Q: The target is a mitochondrial import inner membrane translocase subunit from Agaricineae.

Its sequence is: MSDNLHFDQVTQKELTSFIEREQAQAKLHASIQRFTDLCWDKCMSSKPSTSLSRAEESCLVNCVERFLDSSLHMVKELENKRAQLSG

The starting minibinder is: HLTEEEVRKTLIFLSIMKRVRKRRQRRGEIIPSEEAKEKLREIVENSDDPEKFFPAHLLLTASGPPGDPEIEEAIDEDFEEEEEQEEALA

Predicted starting complex, target first:
């Protein structure tokens, strides 16, 4: 059984697309892990427990919201500035 | 090679992300234009900075995950139960 090197061009395109999706998915998982650790460290003062308190859960929710707000606001500001300059 | 603890933390965090996303969709706060989605897509594809990549990717997955719908199904069921509890308190 040969390696992927002997596939034709169409099959190579499909493998490339698959590898790109796997790389994007791996990048997503790594980013989720990193973001999870950042928020968890800020919000969880004790050792990991089996359940979250209401306060701990709210802290995690706020951490996620702040990051989403920051990214969304930046994109919207760029859109507004470009529209005004072109306008 | 995720440990059991890391898997647990990740699942809890995904549940929280889904609740935040759905709450913002209900309030109309996450409805990026097609131009904004393109900019977010460029950040995801070109940036290696987690502080830029992660929020951009999270906003894009607000309309659906690009590669793993199974996690979204589990979060949907948890979200409905949590929503009913919040409404009962309000």
């Amino acid at each position: 059984m040969s390696d992927n090197l002997h596939f034709d061009q169409v099959t190579q395109k499909e493998l490339t697309s698959f590898i790109e999706r796997e790389q994007a998915q791996a990048k997503l998982h790594a980013s989720i892990q990193r973001f999870t650790d950042l928020c968890w460290d800020k919000c969880m003062s004790s050792k990991p427990s089996t359940s979250l308190s209401r306060a701990e859960e709210s802290c995690l929710v706020n951490c996620v919201e702040r990051f989403l707000d920051s990214s969304l606001h930046m994109v919207k500001e760029l859109e507004n500035k470009r529209a005004q300059l072109s306008g | 090679h995720l440990t059991e603890e890391e898997v647990r933390k990740t699942l809890i965090f995904l549940s929280i992300m889904k609740r935040v996303r759905k709450r913002r969709q209900r309030r109309g706060e996450i409805i990026p234009s097609e131009e904004a989605k393109e900019k977010l897509r460029e950040i995801v594809e070109n940036s290696d900075d987690p502080e830029k990549f992660f929020p951009a990717h999270l906003l894009l997955t607000a309309s659906g995950p690009p590669g793993d719908p199974e996690i979204e199904e589990a979060i949907d069921e948890d979200f409905e139960e949590e929503e009913e509890q919040e409404e009962a308190l309000a």

A: Every structure and every effect on binding here is a computational prediction, not a measurement.

Q: Does V20N improve the binder's complementarity with the target?

A: No, predicted binding worsens. V20, in the binder's first helix, rests against target V61, V64 and E65. With asparagine there, the binder cannot be placed with confidence. A polar amide probably suits the target's valines poorly. The starting design remains the incumbent, the best so far and the basis for the next variant.

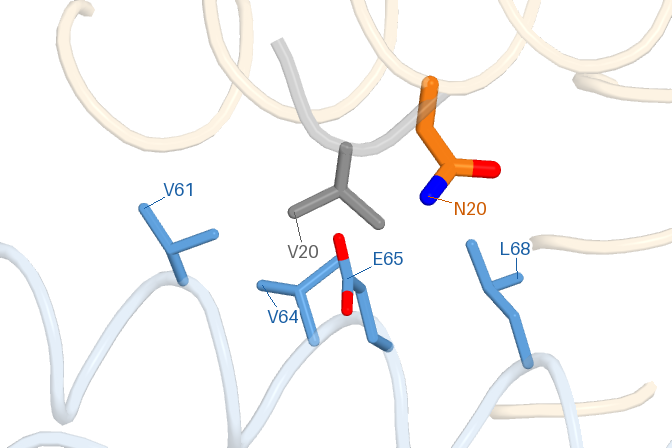
V20N beside target V61, V64, E65 and L68, with the old side chain gray, the new one orange and target residues blue. The close-ups each come from a single predicted structure, whose polar contacts are dashed; only those that persist from model to model count as bonds in the text.

Q: Does A56H reduce the binder's affinity for the target?

A: No, predicted affinity seems steady. In helix 3, alanine only grazes target S71, while histidine sits against it. The pose shifts: binder I43 and F53 reach target L78 and M74, respectively, but contacts with target K27 and R34 are lost. These changes may cancel out, and the replacement is not kept.

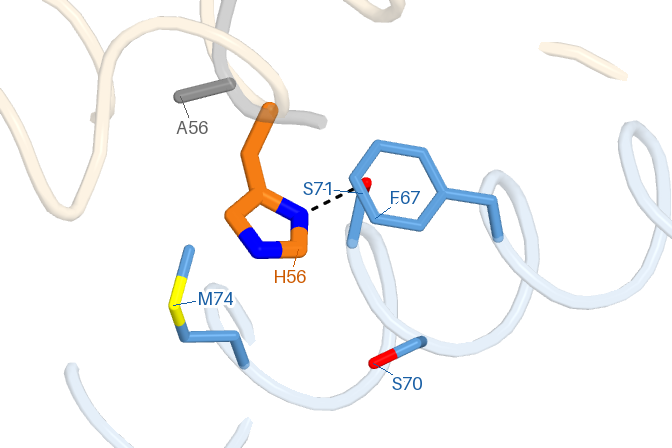
A56H with target F67, S70, S71 and M74.

Q: Does the V20Y variant represent an improvement in binding?

A: No, a predicted regression. No reliable complex emerges, so tyrosine's contacts are unknown. Since asparagine also fares worse, the patch around target V61 and V64 seems to prefer something both compact and nonpolar. V20 stays.

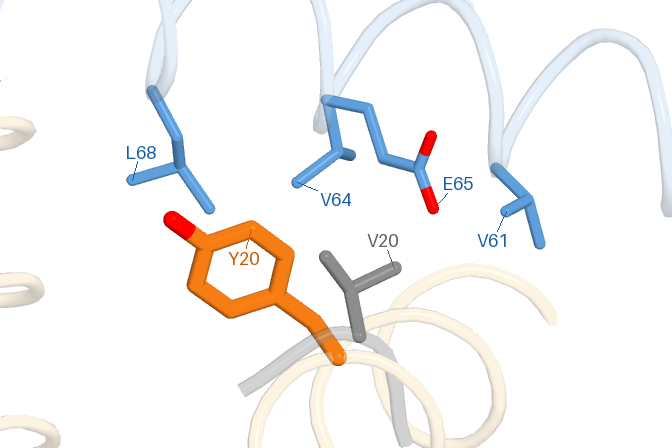
V20Y laid onto the incumbent's pose, near target V61, V64, E65 and L68.

Q: Does M17V make the interface more complementary?

A: Yes, modelled binding improves, and this variant becomes the incumbent. Methionine in helix 1 lies against target V64, which valine only brushes, while binder P50 gains contact with target S31. A smaller side chain may let the binder settle differently, but the local contacts do not explain the gain.

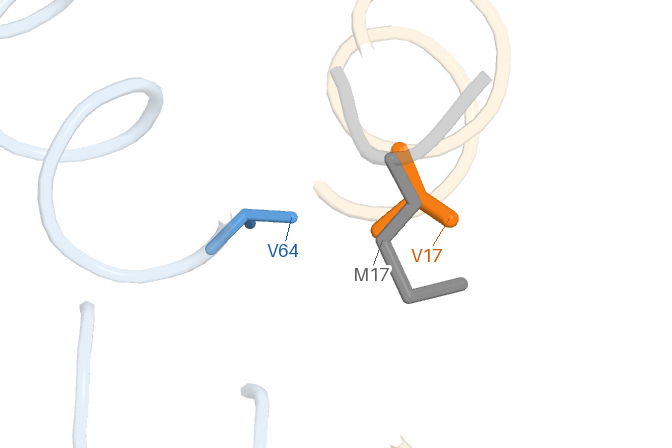
M17V next to target V64.

Q: Do F13Y and R19S together reduce affinity?

A: Yes, computed affinity seems to decrease, and the incumbent stands. In helix 1, F13 nestles among target F35, T36, C39 and V64, and R19 forms a salt bridge with target E57. The variant's placement is uncertain. Burying a hydroxyl or removing the charge pair could each hurt, and their effects cannot be separated.

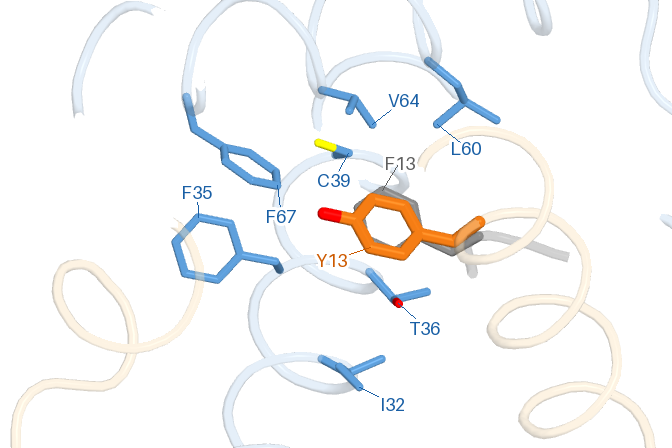
F13Y among target residues including F35, T36, C39 and V64.

Q: Is the variant with F53I and E82L an improvement?

A: Yes, a predicted improvement, and both replacements carry forward. In helix 3, isoleucine keeps phenylalanine's contacts with target K27 and L28 and adds S31. Binder position 82, in helix 4, has no stable contact before or after.

Elsewhere, binder I30 meets target L72, binder A36 meets target E79, and binder F54 gains a backbone hydrogen bond with target S31. Binder E35 no longer crowds the like-charged target E79, though a backbone hydrogen bond with target K27 and a contact with target L38 disappear. Helix 3 may seat better, but neither replacement can take sole credit.

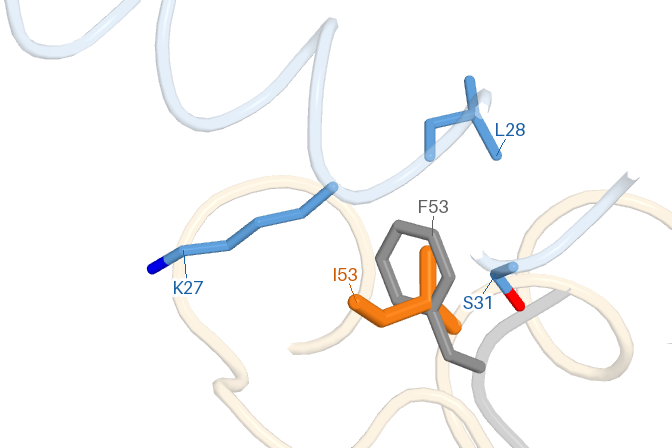
F53I with target K27, L28 and S31.

Q: Do R8H and H57M improve the fit to the target?

A: No, binding is predicted to worsen, so neither is kept. Position 8 in helix 1 makes no lasting contact either way, and methionine in helix 3 lies against target L28 as histidine does. New contacts form with target K27, H29 and F35, but binder I53 loses target L28 and S31, and binder F54 loses its backbone hydrogen bond with S31. That disturbance may account for the pair's result.

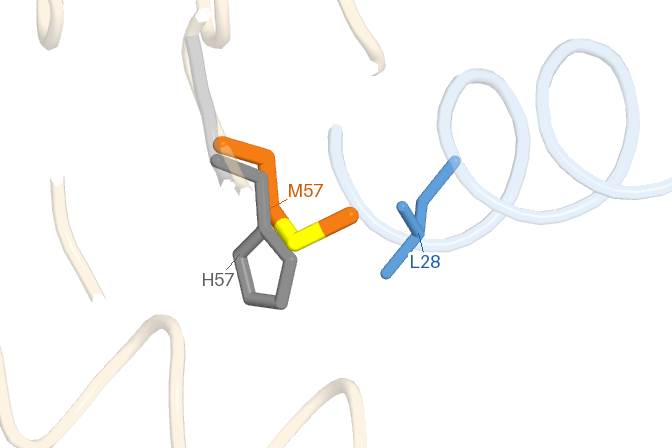
H57M beside target L28.

Q: Do R24K and P55S lower affinity?

A: Yes, predicted affinity falls sharply, and the incumbent holds. R24 in helix 1 forms salt bridges with target E65 and D69; lysine keeps the D69 bridge and a contact with L68 but loses E65. In helix 3, proline's contact with target F35 gives way to a serine hydrogen bond with target S71.

Binder I53 and F54 also lose links to target S31, and binder E51 trades its salt bridge with target R34 for contact with F35. Poorer charge pairing and lost nonpolar packing could both contribute.

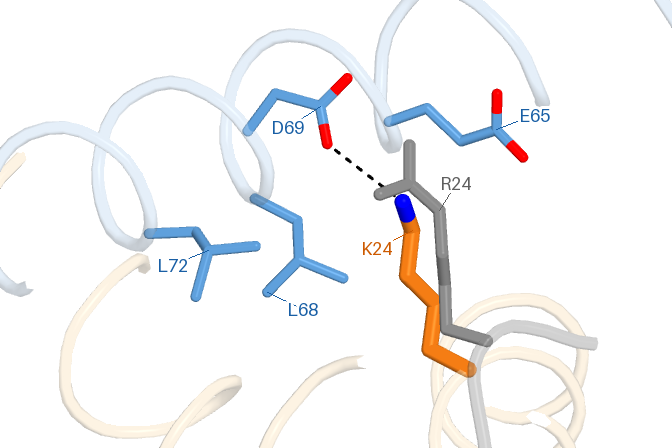
R24K with target E65, L68, D69 and L72.

Q: Does H57V represent an improvement?

A: No, a computed regression, so H57 stays. Valine still meets target L28, and binder S47 regains a backbone hydrogen bond with target K27. However, binder A36 leaves target E79, and binder I53 again loses target L28 and S31. Both variants at position 57 share that last loss, suggesting that histidine helps position this stretch of helix 3.

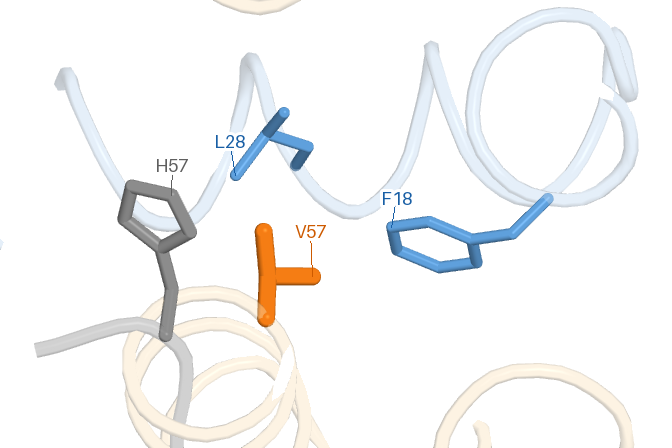
H57V near target F18 and L28.

Q: Does L40R improve complementarity?

A: No, modelled binding worsens, and leucine is retained. L40 in helix 2 leans on target V75, whereas arginine finds no steady partner. Binder P55 gains target F67, but binder I30, S33 and E35 lose their respective contacts with target L72, E79 and R82. A long, charged side chain probably cannot replace leucine against a nonpolar valine.

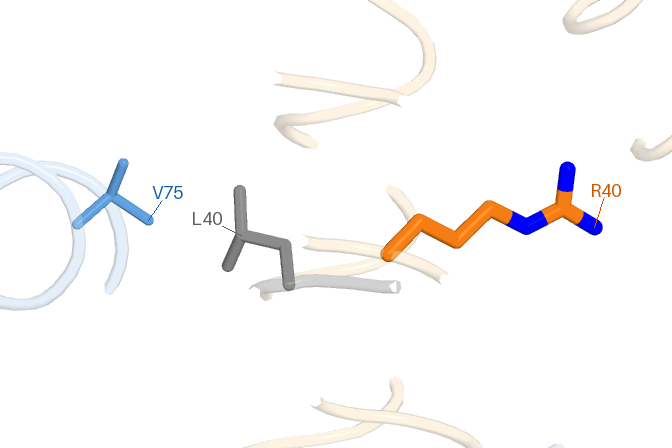
L40R beside target V75.

Q: Does I30L reduce affinity for the target?

A: Yes, affinity is expected to decrease, leaving the incumbent unchanged. From a binder loop, isoleucine touches target L68 and L72, while leucine touches L72 and K76. The two are isomers, so shape is the likely cause: moving the branch trades a nonpolar neighbour for a lysine.

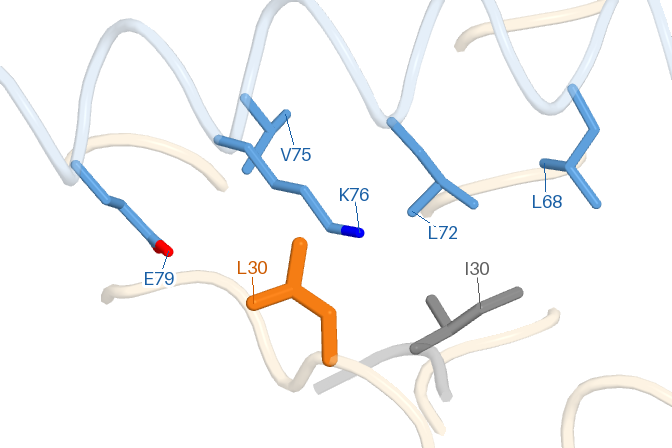
I30L with target L68, L72, V75, K76 and E79.

Q: Does combining F13T and P55Y give an improvement?

A: No, a large predicted regression, and both are dropped. In the incumbent, binder F13 and P55 both contact target F35, and F13 also covers T36, C39 and V64. The variant has no dependable bound structure. Threonine may leave a gap and tyrosine may crowd its site, but the blame cannot be divided.

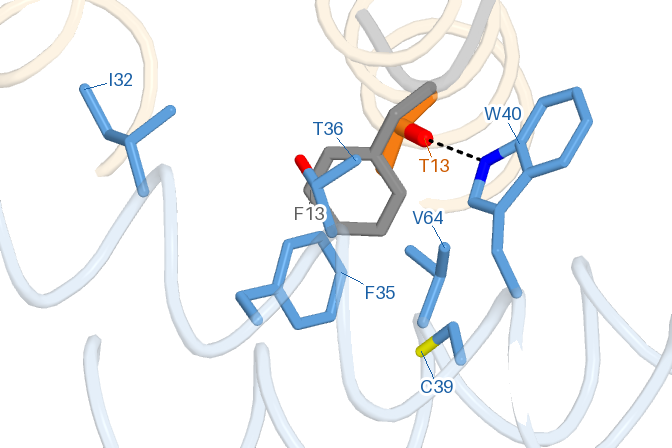
F13T among target I32, F35, T36, C39, W40 and V64.

Q: Does F13R alone improve the fit at the interface?

A: No, computed binding becomes far worse, and again the binder has no clear placement. Arginine would bring a charge into the largely nonpolar site that phenylalanine fills. Every variant lacking F13 fares worse, and this one isolates the position, suggesting that the ring is an anchor. The incumbent keeps it.

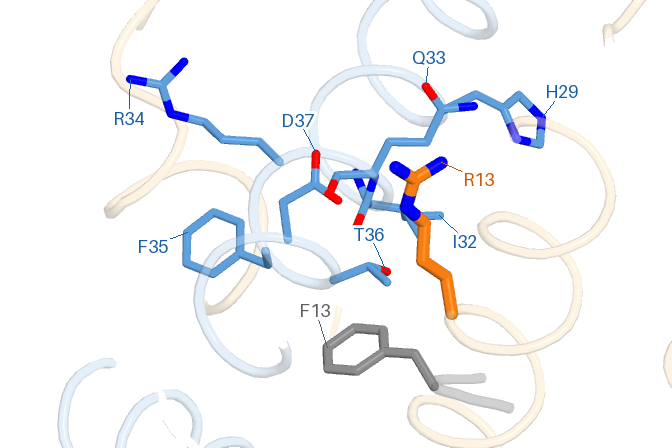
F13R laid onto the incumbent's pose, near target residues including I32, Q33, F35 and T36.

Q: Does P32L weaken the binder's affinity?

A: No, predicted affinity seems to increase, making this the incumbent. The loop proline skims target V75 and E79, and leucine only skims L72. Its binder neighbour I31, however, gains a backbone hydrogen bond with target K76. Removing proline's rigid ring may free the loop to make that bond.

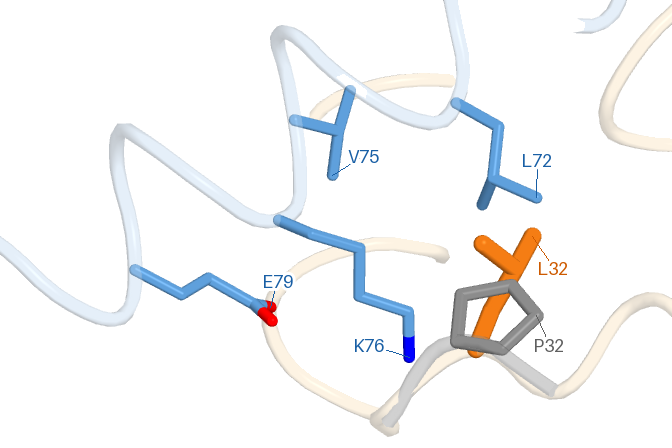
P32L with target L72, V75, K76 and E79.

Q: Does the D78Y variant represent an improvement in binding?

A: Yes, a modelled improvement, and it carries forward. Aspartate in helix 4 scarcely reaches target L28, H29 and I32. Tyrosine lies against H29 and I32 and hydrogen-bonds to target Q33, so its ring and hydroxyl plausibly suit this mixed surface. Binder F13 also gains target I32, and binder I16 gains target V64.

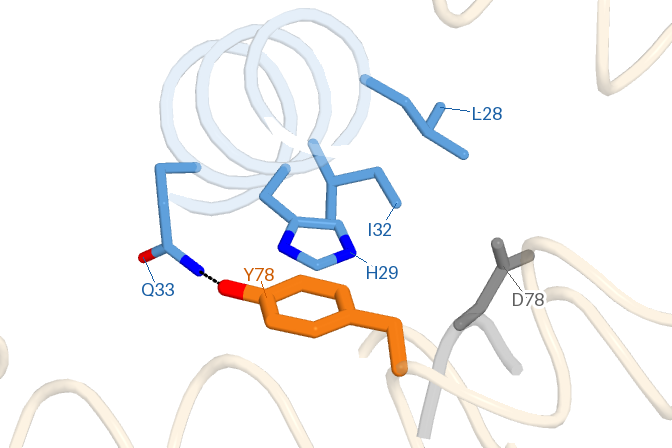
D78Y beside target L28, H29, I32 and Q33.

Q: Do R21L and K39I improve complementarity?

A: Yes, predicted binding improves, and both join the incumbent. In helix 1, R21 has no consistent partner, whereas leucine meets target L68. In helix 2, K39 sits near the similarly positive target R82, whereas isoleucine fits against target V75, L78, E79 and R82.

Binder K9 gains target T36 and a salt bridge with D37, and binder F13 swaps target I32 for F67, while binder T10 and L14 lose packing with target Q33 and I32. Less repulsion and more nonpolar contact probably help, though neither replacement is tested alone.

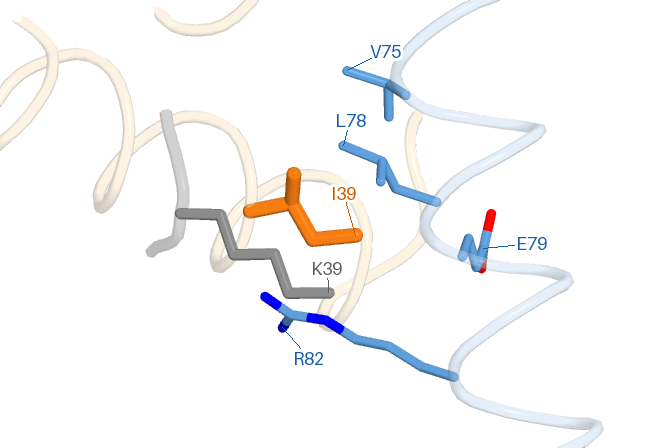
K39I with target V75, L78, E79 and R82.

Q: Which design is best overall?

A: The one carrying M17V, R21L, P32L, K39I, F53I, D78Y and E82L. Its predicted binding is far better than the starting design's, and its interface is modelled with confidence.

Its sequence is: HLTEEEVRKTLIFLSIVKRVLKRRQRRGEIILSEEAKEILREIVENSDDPEKIFPAHLLLTASGPPGDPEIEEAIDEYFEELEEQEEALA

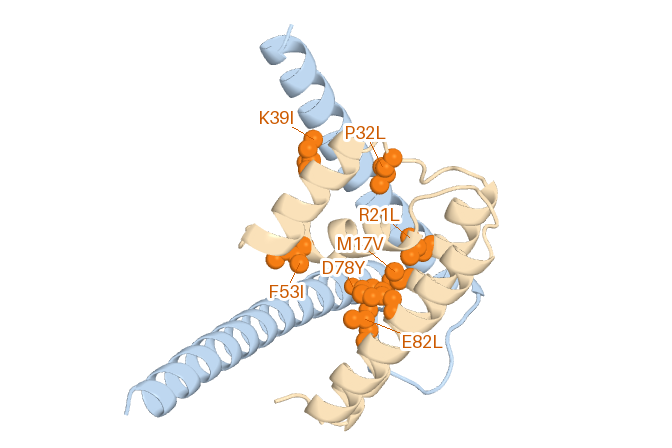
The final complex, with the target pale blue, the binder pale orange and side chains that differ from the start as orange spheres.

Q: What does this target want from a binder?

A: The predictions favor a nonpolar core of closely fitting shapes. In binder helix 1, that means phenylalanine at 13 against target F35, T36, C39, V64 and F67, and compact valines at 17 and 20 near target V64. Binder L21, I30, I39 and L40 suit the target helix running from L68 to R82. Around that core, the favored design pairs positive side chains with target acids: binder K9 with D37, R19 with E57, R23 with E65, and R24 with E65 and D69.

In helix 3, the predictions favor binder I53, F54, P55 and H57 seated along target K27 to F35. They also prefer leucine to proline at binder position 32 and tyrosine to aspartate at 78. Tyrosine's contacts do not persist in the final model, however, where binder L82, E86 and L89 cover target I32 and H29.

On the binder, they argue against arginine at 13 or 40, polar or bulky residues at 20, and probably a positive charge facing target R82. Even conservative replacements call for care, as do those that keep their own contact while loosening helix 3 from target L28 and S31.